The target is a (2Fe-2S)-binding protein from an unclassified Actinomycetota bacterium, possibly a single domain of it: MAFVTVGKAEDAPPEGELARFELNGTAIAVANVGGGLHGIADACTHAQCSLSEGDLDGTHVVCACHVGTFDVLTGEVVAAPPRTPASVYAVRIEGDDLQVEM

The starting binder is an antibody Fv with heavy and light variable domains: VH: DVQLQESGPSLVKPSQTLSLTCSVTGDSITFRSWSWIRKFPGNRLEYMGYVEYSGDTSYNPSLKSRISITRDTSKNQYYLDLNSVTTEDTATYYCANLMLKYWGQGTLVTVSA VL: DIVLTQSPATLSVTPGNSVSLSCRASQSVSRFLHWYQQKSHESPRLLIKFAKTLVSGIPSRFSGSGSGTDFTLSINSVETEDFGMYFCQQMSDSPRTFGGGTKLEIK

Modelled complex:
């Protein structure tokens, strides 16, 4: 497991928001929860809608298409219709780089 | 800072196709999903549909096969086509992102003979 | 389609007083209910998301409550810039739908 640069530090989302980054064809939603950055797979496990386009309510991201809800810290399903958890990723800022551990 | 701006004709004749453009600045349309909404006289709002970043679409069933939402990623624009309009399609049309956080200023389209 | 019924249709208030606006859904929308303000000649502005969560930059005199089918938007000590239309919007089911609106006007 190693941290890989996926974007610039300046592109990190502000608190309470999400932004989308890609690494090797895999889309990752990065959420800012209380000033901490957390990564979650961008594709909702129910309908493949983008979680980074959804809305962040505390630690919960609500999918914009079907309101499926995940905890961004753990990837666990909080509300239907998703039935399987999403992958989560450690995120850090290193100098000017936004990095994701994979 | 994402900005959206609607453009197109302000007057359309019945039975014609209403065509609008949304120009997006401050973000690439390729990686996001985009919506059309309209407000009728009397302040009733209707969610018309959206196009996903994948190119897939979702439309309000009330508009059935009359609606088409498309995009041109090279111009950073997406479009509304509404076929076979009647005077009941007179409304202010808004483009917006999927979650309705960023809105265009709206454009009034009047359908009249 | 989920029907959102807003009441009252018009609410007249003297600045400084508090008001509550009602939105009722024809079936449960859980917490997936948002509130928008629209002033004359402006686009809608998101105030409250997920029934209760105040959007960043919105004054704290705005608050939301409710879940399921009954929702309330409250404005504590109405200010002159608050007059305009208020809409609720559900995203629980497709198609997304809006309420008919409440016009908040000066008494």
């Amino acid at each position: 497991m190693a941290f890989v640069t996926v974007g610039k530090a300046e592109d990190a989302p502000p608190e309470g928001e999400l932004a989308r980054f890609e690494l090797n064809g895999t889309a990752i939603a990065v959420a800012n929860v209380g000033g901490g950055l957390h990564g979650i797979a961008d594709a909702c496990t129910h309908a493949q809608c983008s979680l980074s386009e959804g809305d962040l309510d505390g630690t919960h991201v609500v999918c914009a298409c079907h309101v499926g809800t995940f905890d961004v810290l753990t990837g666990e399903v909080v509300a239907a219709p998703p039935r399987t958890p999403a992958s989560v990723y450690a995120v850090r800022i290193e100098g000017d780089d936004l990095q994701v551990e994979m | 800072d994402v900005q959206l701006q609607e453009s197109g004709p302000s007057l359309v004749k019945p039975s014609q196709t209403l065509s609008l453009t949304c120009s997006v600045t401050g973000d690439s349309i390729t990686f996001r999903s985009w919506s059309w909404i309209r407000k009728f006289p009397g302040n009733r709002l209707e969610y018309m549909g959206y196009v996903e970043y994948s190119g897939d679409t979702s439309y309000n069933p009330s508009l059935k096969s009359r609606i088409s939402i498309t995009r041109d990623t090279s111009k950073n624009q997406y479009y509304l086509d509404l076929n076979s309009v009647t005077t009941e399609d007179t409304a202010t049309y808004y483009c917006a992102n999927l979650m309705l956080k960023y809105w265009g200023q709206g454009t009034l389209v009047t359908v009249s003979a | 389609d989920i029907v959102l019924t807003q009441s009252p249709a018009t609410l007249s208030v003297t600045p400084g007083n508090s008001v509550s606006l009602s939105c009722r859904a024809s079936q449960s929308v859980s917490r997936f209910l948002h509130w928008y303000q629209q002033k004359s000649h402006e686009s809608p502005r998101l105030l409250i998301k997920f029934a209760k969560t105040l959007v960043s930059g919105i004054p704290s005199r705005f608050s939301g409550s409710g879940s399921g089918t009954d929702f309330t938007l409250s404005i504590n000590s109405v200010e002159t810039e608050d007059f305009g239309m208020y809409f609720c919007q559900q995203m629980s089911d497709s198609p997304r739908t809006f309420g008919g609106g409440t016009k908040l006007e000066i008494k």

Binder residues carry the prefix H: or L: and are numbered sequentially along each chain, while target residues have no prefix. The site combines the acidic Glu53, Asp55 and Asp57 with a largely nonpolar patch of Val62, Ala64, Cys65 and Val67. All structures and binding effects here come from computer modelling, and none is measured. The starting binder is our first working design.

## Design 1: L:Arg31 and L:Ser92

Is predicted binding enhanced by L:Arg31 to Tyr together with L:Ser92 to Asp? No, it is diminished. L:Arg31, in CDR-L1, forms a salt bridge with Asp57, while L:Ser92, in CDR-L3, only grazes Val67. The variant cannot be placed reliably on the target. Removing a positive charge and adding a negative one plausibly suits this acidic site poorly, though their effects cannot be separated.

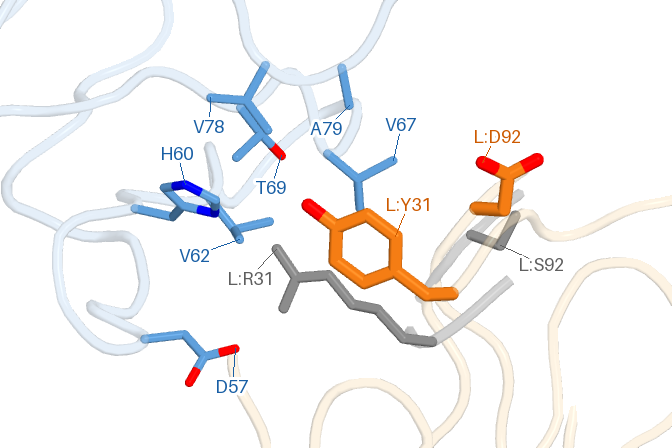
L:Arg31 to Tyr and L:Ser92 to Asp near Asp57, Val62 and Val67, with old side chains gray, new ones orange and target residues blue. In every panel, a dashed line is a polar contact in that particular model; some don't hold up in repeat predictions, and the text doesn't count them.

## Design 2: H:Ser33 and L:Phe50

Where does H:Ser33 to His with L:Phe50 to Gly land relative to the working design? Below it in predicted binding. H:Ser33, in CDR-H1, hydrogen-bonds to Glu53 through both side chain and backbone. L:Phe50, in CDR-L2, lies across Asp55, Asp57 and Val62. No dependable complex emerges, but histidine may crowd the first spot, and glycine leaves no side chain to cover the second.

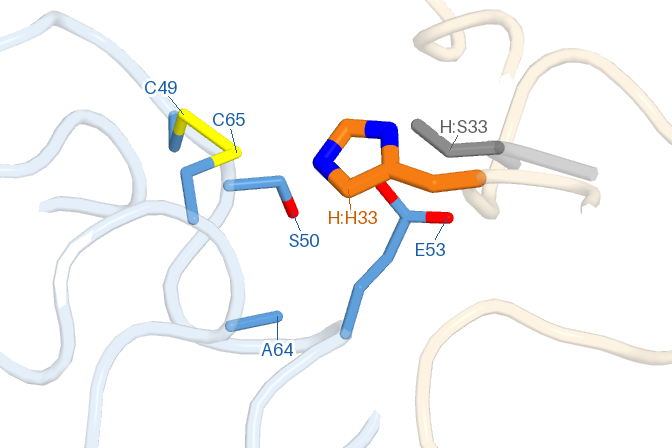
H:Ser33 to His, laid onto the earlier design's pose, near Ser50, Glu53 and Cys65.

## Design 3: L:Met91

Would L:Met91 to Gln make the binder hold the target any differently? Yes, more weakly, by prediction. This CDR-L3 methionine rests against Ala64 and Val67, and with glutamine the binding arrangement becomes uncertain. The side chains are similar in length, so the likely problem is a polar amide facing nonpolar partners.

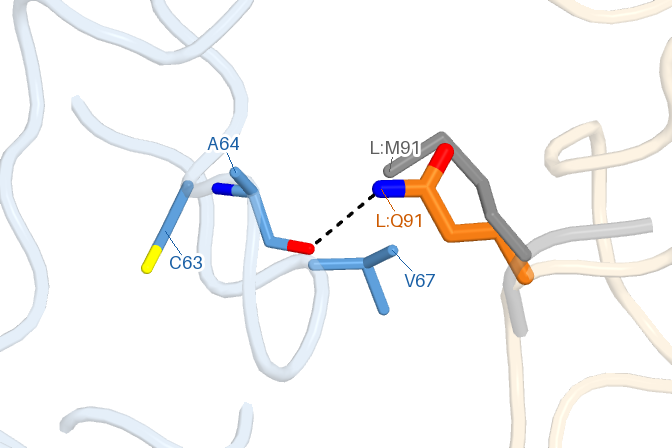
L:Met91 to Gln beside Cys63, Ala64 and Val67.

## Design 4: H:Phe31 and L:Arg96

Is H:Phe31 to Val with L:Arg96 to Gly expected to increase affinity? No, a decrease is expected. H:Phe31, in CDR-H1, brushes Arg20, Glu22 and Glu53, and L:Arg96, in CDR-L3, hydrogen-bonds to the backbone of Ala64. The variant's position on the target is unresolved. Glycine cannot supply that side-chain bond, though the smaller valine may also contribute.

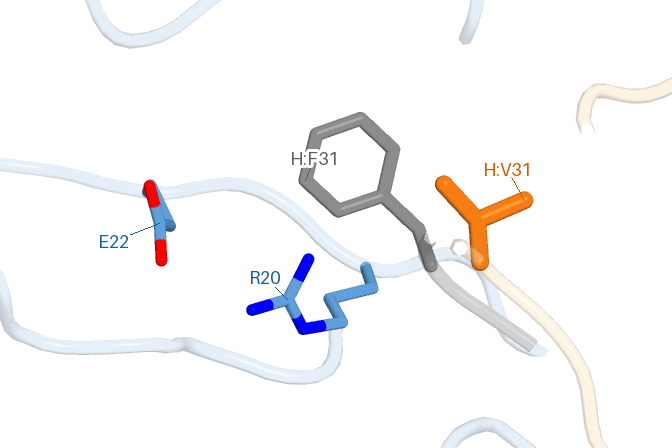
H:Phe31 to Val near Arg20 and Glu22.

## Design 5: H:Arg32 and L:Ser92

Is H:Arg32 to Lys with L:Ser92 to Thr likely to gain or lose affinity? The prediction is a gain. In CDR-H1, lysine settles against Glu53, which arginine hardly reaches, and keeps a positive charge beside that acid. Threonine, like serine, only skims Val67. The closer fit may help, but neither substitution is tested alone. Both enter the working design.

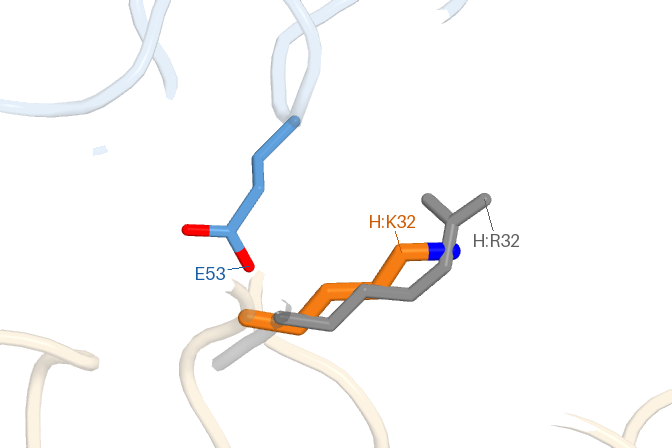
H:Arg32 to Lys beside Glu53.

## Design 6: L:Ser94

How about L:Ser94 to Tyr: good idea or bad idea for binding? Neither, really, as predicted binding holds about steady. Neither serine nor tyrosine makes lasting contact with the target from this CDR-L3 position, so the ring apparently finds no partner. The working design keeps serine.

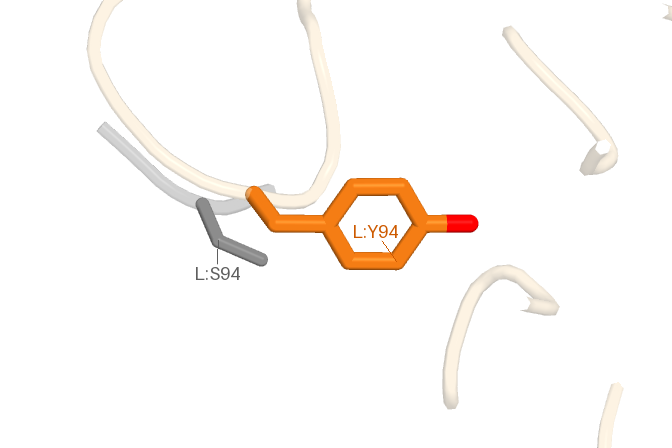
L:Ser94 to Tyr, with no target residue close enough to draw.

## Design 7: H:Leu98 and L:Phe32

Does H:Leu98 to Phe, paired with L:Phe32 to Met, enhance modelled binding? No, it greatly diminishes it. H:Leu98, in CDR-H3, sits against Ala64, and L:Phe32, in CDR-L1, covers Val62 and Val67. The variant has no trustworthy placement. Both replacements are hydrophobic, which suggests that this patch also needs particular shapes.

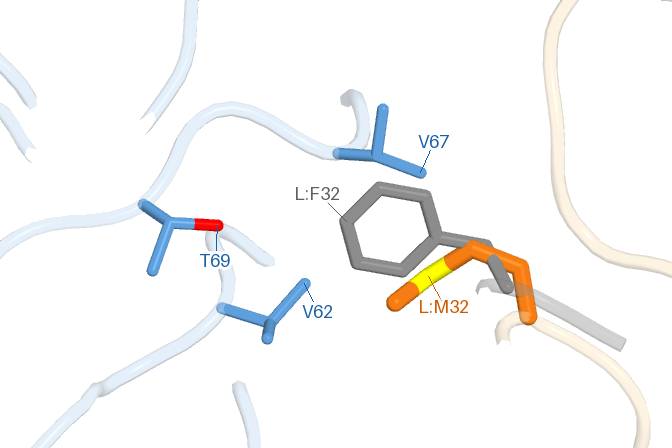
L:Phe32 to Met near Val62, Val67 and Thr69.

## Design 8: H:Leu98 and L:Phe50

Where do H:Leu98 to Asn and L:Phe50 to Ile leave predicted binding? Far below that of the working design. The new contacts cannot be established. Asparagine would offer Ala64 a polar group in place of leucine, and isoleucine may lack the breadth to span Asp55, Asp57 and Val62 as the ring does. Either could be responsible.

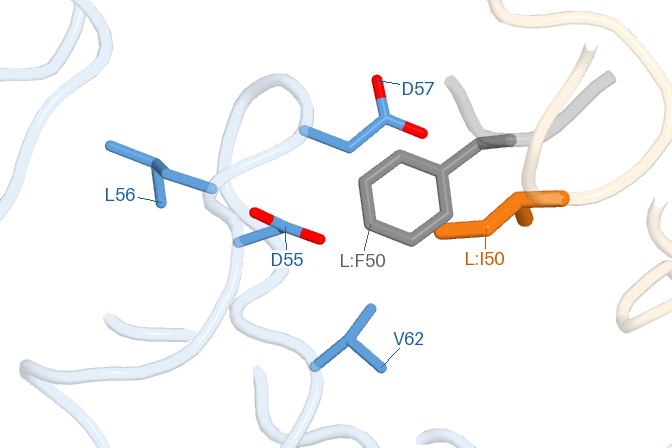
L:Phe50 to Ile near Asp55, Asp57 and Val62.

## Design 9: H:Leu100

Would H:Leu100 to Ile change how the binder holds the target? Yes, it is predicted to bind more strongly. Neither residue at this CDR-H3 position touches the target consistently, but the framework residue L:Lys49, already paired with Asp55, gains a hydrogen bond to the backbone of Leu56. Isoleucine branches nearer the backbone and may subtly reposition the loop and its neighbours. It joins the working design.

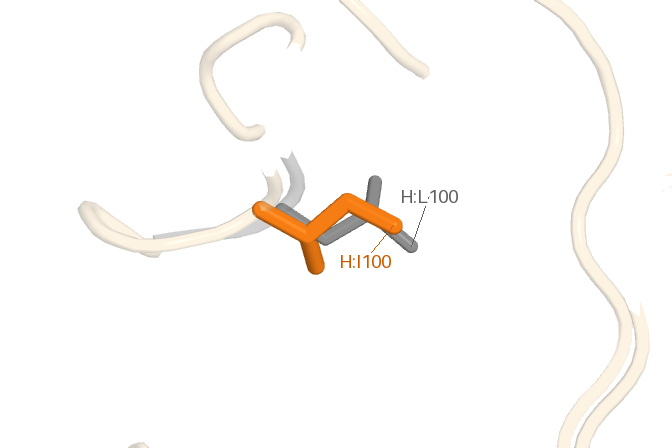
H:Leu100 to Ile, with no target residue within drawing range.

## Design 10: H:Ser33 and L:Thr92

Should we expect higher affinity from H:Ser33 to Arg with L:Thr92 to Ile? No, we should expect a decrease. Arginine keeps the backbone bond to Glu53 and replaces serine's side-chain bond with a salt bridge. It also leans on Cys49, Glu53 and Cys65 and hydrogen-bonds to the backbone of Gln48. Isoleucine meets Val67 more fully than threonine does. These added contacts do not explain the loss.

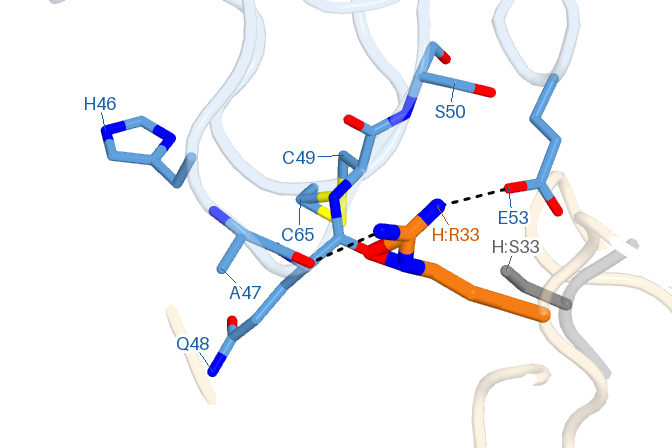
H:Ser33 to Arg among Gln48, Cys49, Glu53 and Cys65.

## Design 11: H:Ser33 and H:Lys101

Does the prediction for H:Ser33 to Asp with H:Lys101 to Leu point to a gain or a loss? A large loss of affinity. No reliable complex is obtained. Aspartate would put a negative charge where serine bonds to Glu53, inviting repulsion. H:Lys101, in CDR-H3, has no persistent target contact, but losing its charge could also matter near an acidic surface.

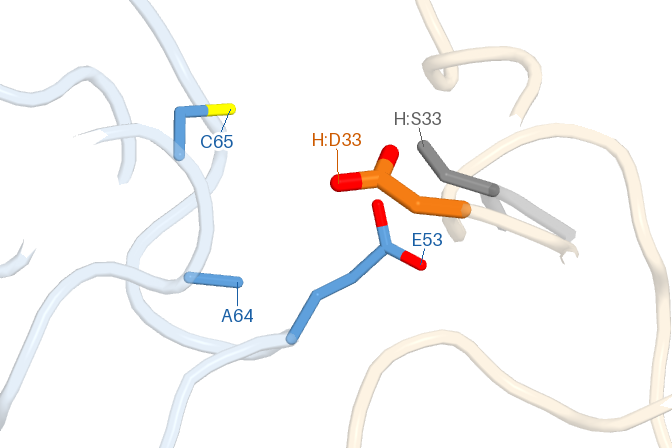
H:Ser33 to Asp, laid onto the earlier design's pose, near Glu53, Ala64 and Cys65.

## Design 12: H:Ser33 and L:Arg31

Is H:Ser33 to Gln with L:Arg31 to Tyr a good move for binding? No, predicted binding drops sharply, and the variant's placement is uncertain. Glutamine can hydrogen-bond but may be too long to meet Glu53 as serine does. Tyrosine cannot replace the salt bridge to Asp57, so polar anchors on both chains are altered at once.

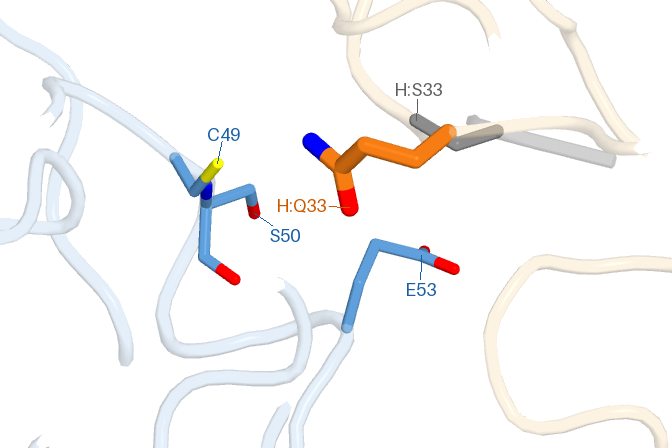
H:Ser33 to Gln near Cys49, Ser50 and Glu53.

## Design 13: H:Trp34 and H:Ser58

Is computed binding enhanced by H:Trp34 to Ile with H:Ser58 to Asp? Yes, it is enhanced. Neither position, in CDR-H1 and CDR-H2 respectively, engages the target steadily before or after, so contacts do not explain the gain. An indirect effect on loop shape is possible. Both substitutions pass into the working design.

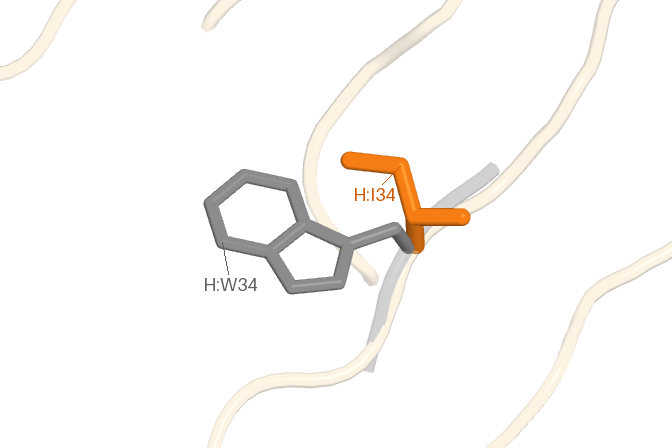
H:Trp34 to Ile, with no target residue near enough to show.

## Design 14: H:Lys32 and L:Phe32

Where does H:Lys32 to Arg with L:Phe32 to Ile stand against the working design? Below it in modelled binding. By now H:Lys32 only brushes Glu53, and arginine does the same. Isoleucine keeps phenylalanine's contact with Val67 but loses Val62. Reduced coverage of the valines is a plausible cause, although the return to arginine may share in it.

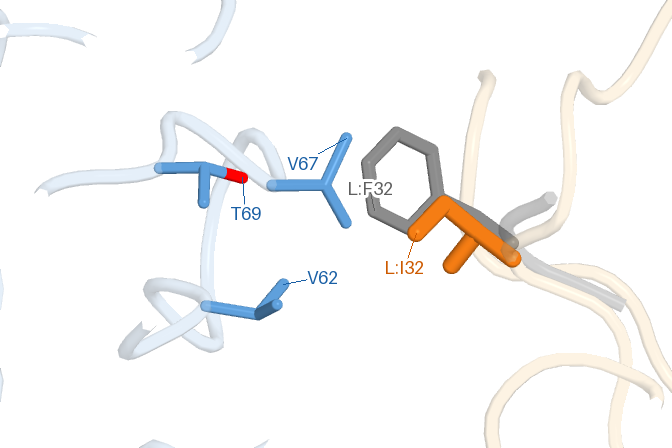
L:Phe32 to Ile near Val62, Val67 and Thr69.

## Design 15: H:Lys101 and L:Phe32

Would H:Lys101 to His with L:Phe32 to Asp bind any differently? Yes, more weakly, according to the prediction. Histidine gains a hydrogen bond and close contact with Asp55, which lysine lacks. Aspartate, however, loses Val62 and scarcely reaches Val67. Trading an aromatic ring for a short, charged group probably costs more than the new bond returns.

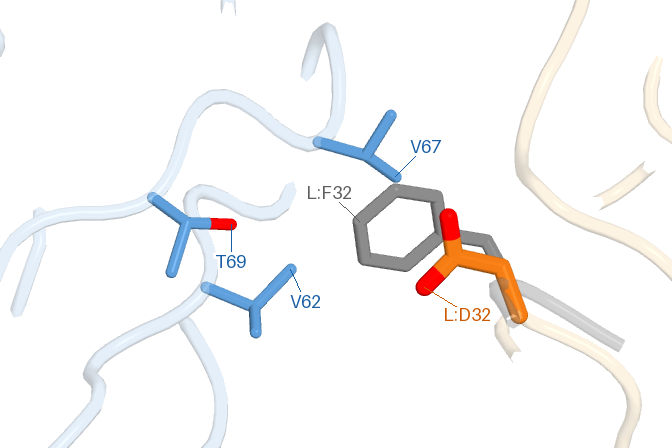
L:Phe32 to Asp near Val62, Val67 and Thr69.

## Design 16: H:Phe31 and L:Phe50

Is affinity expected to rise with H:Phe31 to Tyr and L:Phe50 to Lys? No, a large decrease is expected. Tyrosine keeps the ring's present contact with Arg20 and adds a hydrogen bond to Glu22. Lysine forms salt bridges with Asp55 and Asp57 but gives up Val62, while L:Thr92 moves against Val67.

Meanwhile, Asp57 loses its salt bridge with L:Arg31 and its hydrogen bond with L:Thr53, and L:Lys49 loses its bond to Leu56. The new lysine may compete for acids that already have partners, disrupting a network the ring supports.

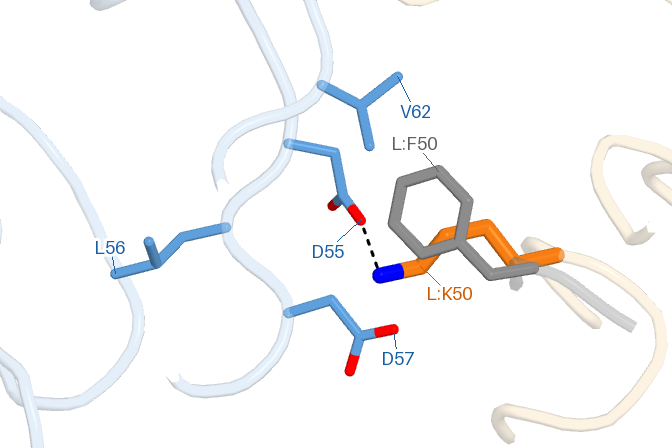
L:Phe50 to Lys near Asp55, Leu56, Asp57 and Val62.

## Design 17: H:Ser33

Is H:Ser33 to Arg, on its own, likely to gain or lose affinity? It is predicted to lose it. Arginine keeps the backbone bond, lies against Glu53 and forms a salt bridge in place of serine's side-chain hydrogen bond. The contacts look favorable, but a long, flexible side chain may be costlier to fix in place than a small hydroxyl group.

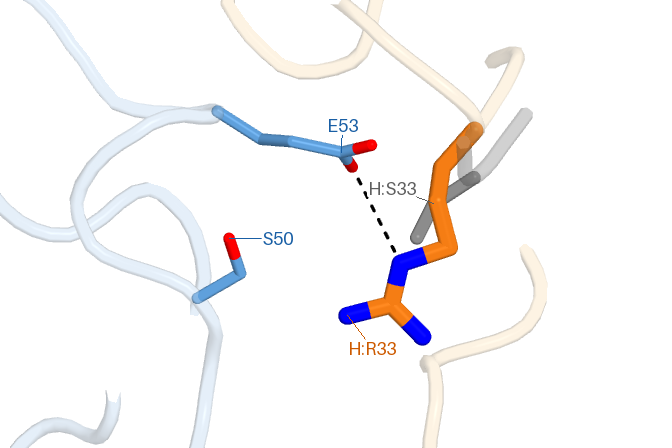
H:Ser33 to Arg near Ser50 and Glu53.

## What the target wants

The best design overall is Design 13, with far better predicted binding than the start and a confidently modelled interface. It carries H:Arg32 to Lys, H:Trp34 to Ile, H:Ser58 to Asp, H:Leu100 to Ile and L:Ser92 to Thr.

Its sequence is: VH: DVQLQESGPSLVKPSQTLSLTCSVTGDSITFKSISWIRKFPGNRLEYMGYVEYSGDTDYNPSLKSRISITRDTSKNQYYLDLNSVTTEDTATYYCANLMIKYWGQGTLVTVSA VL: DIVLTQSPATLSVTPGNSVSLSCRASQSVSRFLHWYQQKSHESPRLLIKFAKTLVSGIPSRFSGSGSGTDFTLSINSVETEDFGMYFCQQMTDSPRTFGGGTKLEIK

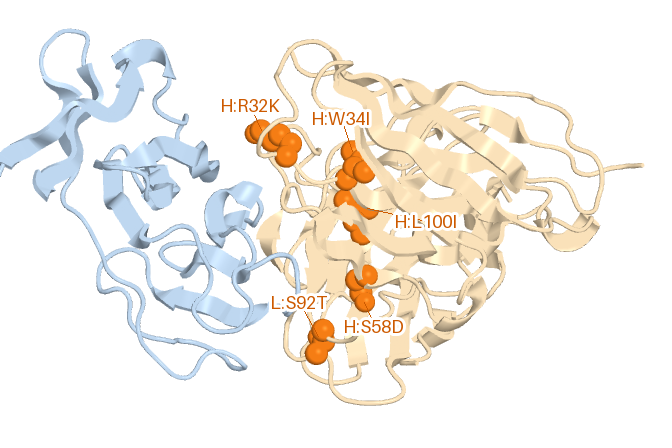
The whole final complex, with the target pale blue, the binder pale orange and side chains that differ from the start as orange spheres.

The predictions favor small, polar H:Ser33 at Glu53, and L:Arg31, L:Lys49 and L:Thr53 as charged or hydrogen-bonding partners for Asp55, Leu56 and Asp57. They favor aromatic rings at L:Phe32 and L:Phe50 over the valine patch and its acidic edge. Around Ala64 they favor nonpolar H:Leu98, H:Met99 and L:Met91, with L:Arg96 bonding to the backbone. H:Tyr50 and H:Glu52 against Cys65, and H:Phe31 against Arg20, complete the interface.

The evidence is most direct against arginine at H:Ser33 and glutamine at L:Met91, since most other substitutions come in pairs. More broadly, the predictions discourage enlarging H:Ser33, replacing either light-chain ring, or putting polar groups on the nonpolar patch. An extra salt bridge does not guarantee a predicted gain. The modelled improvements come from leaving the main contacts intact and adjusting positions beside or behind them.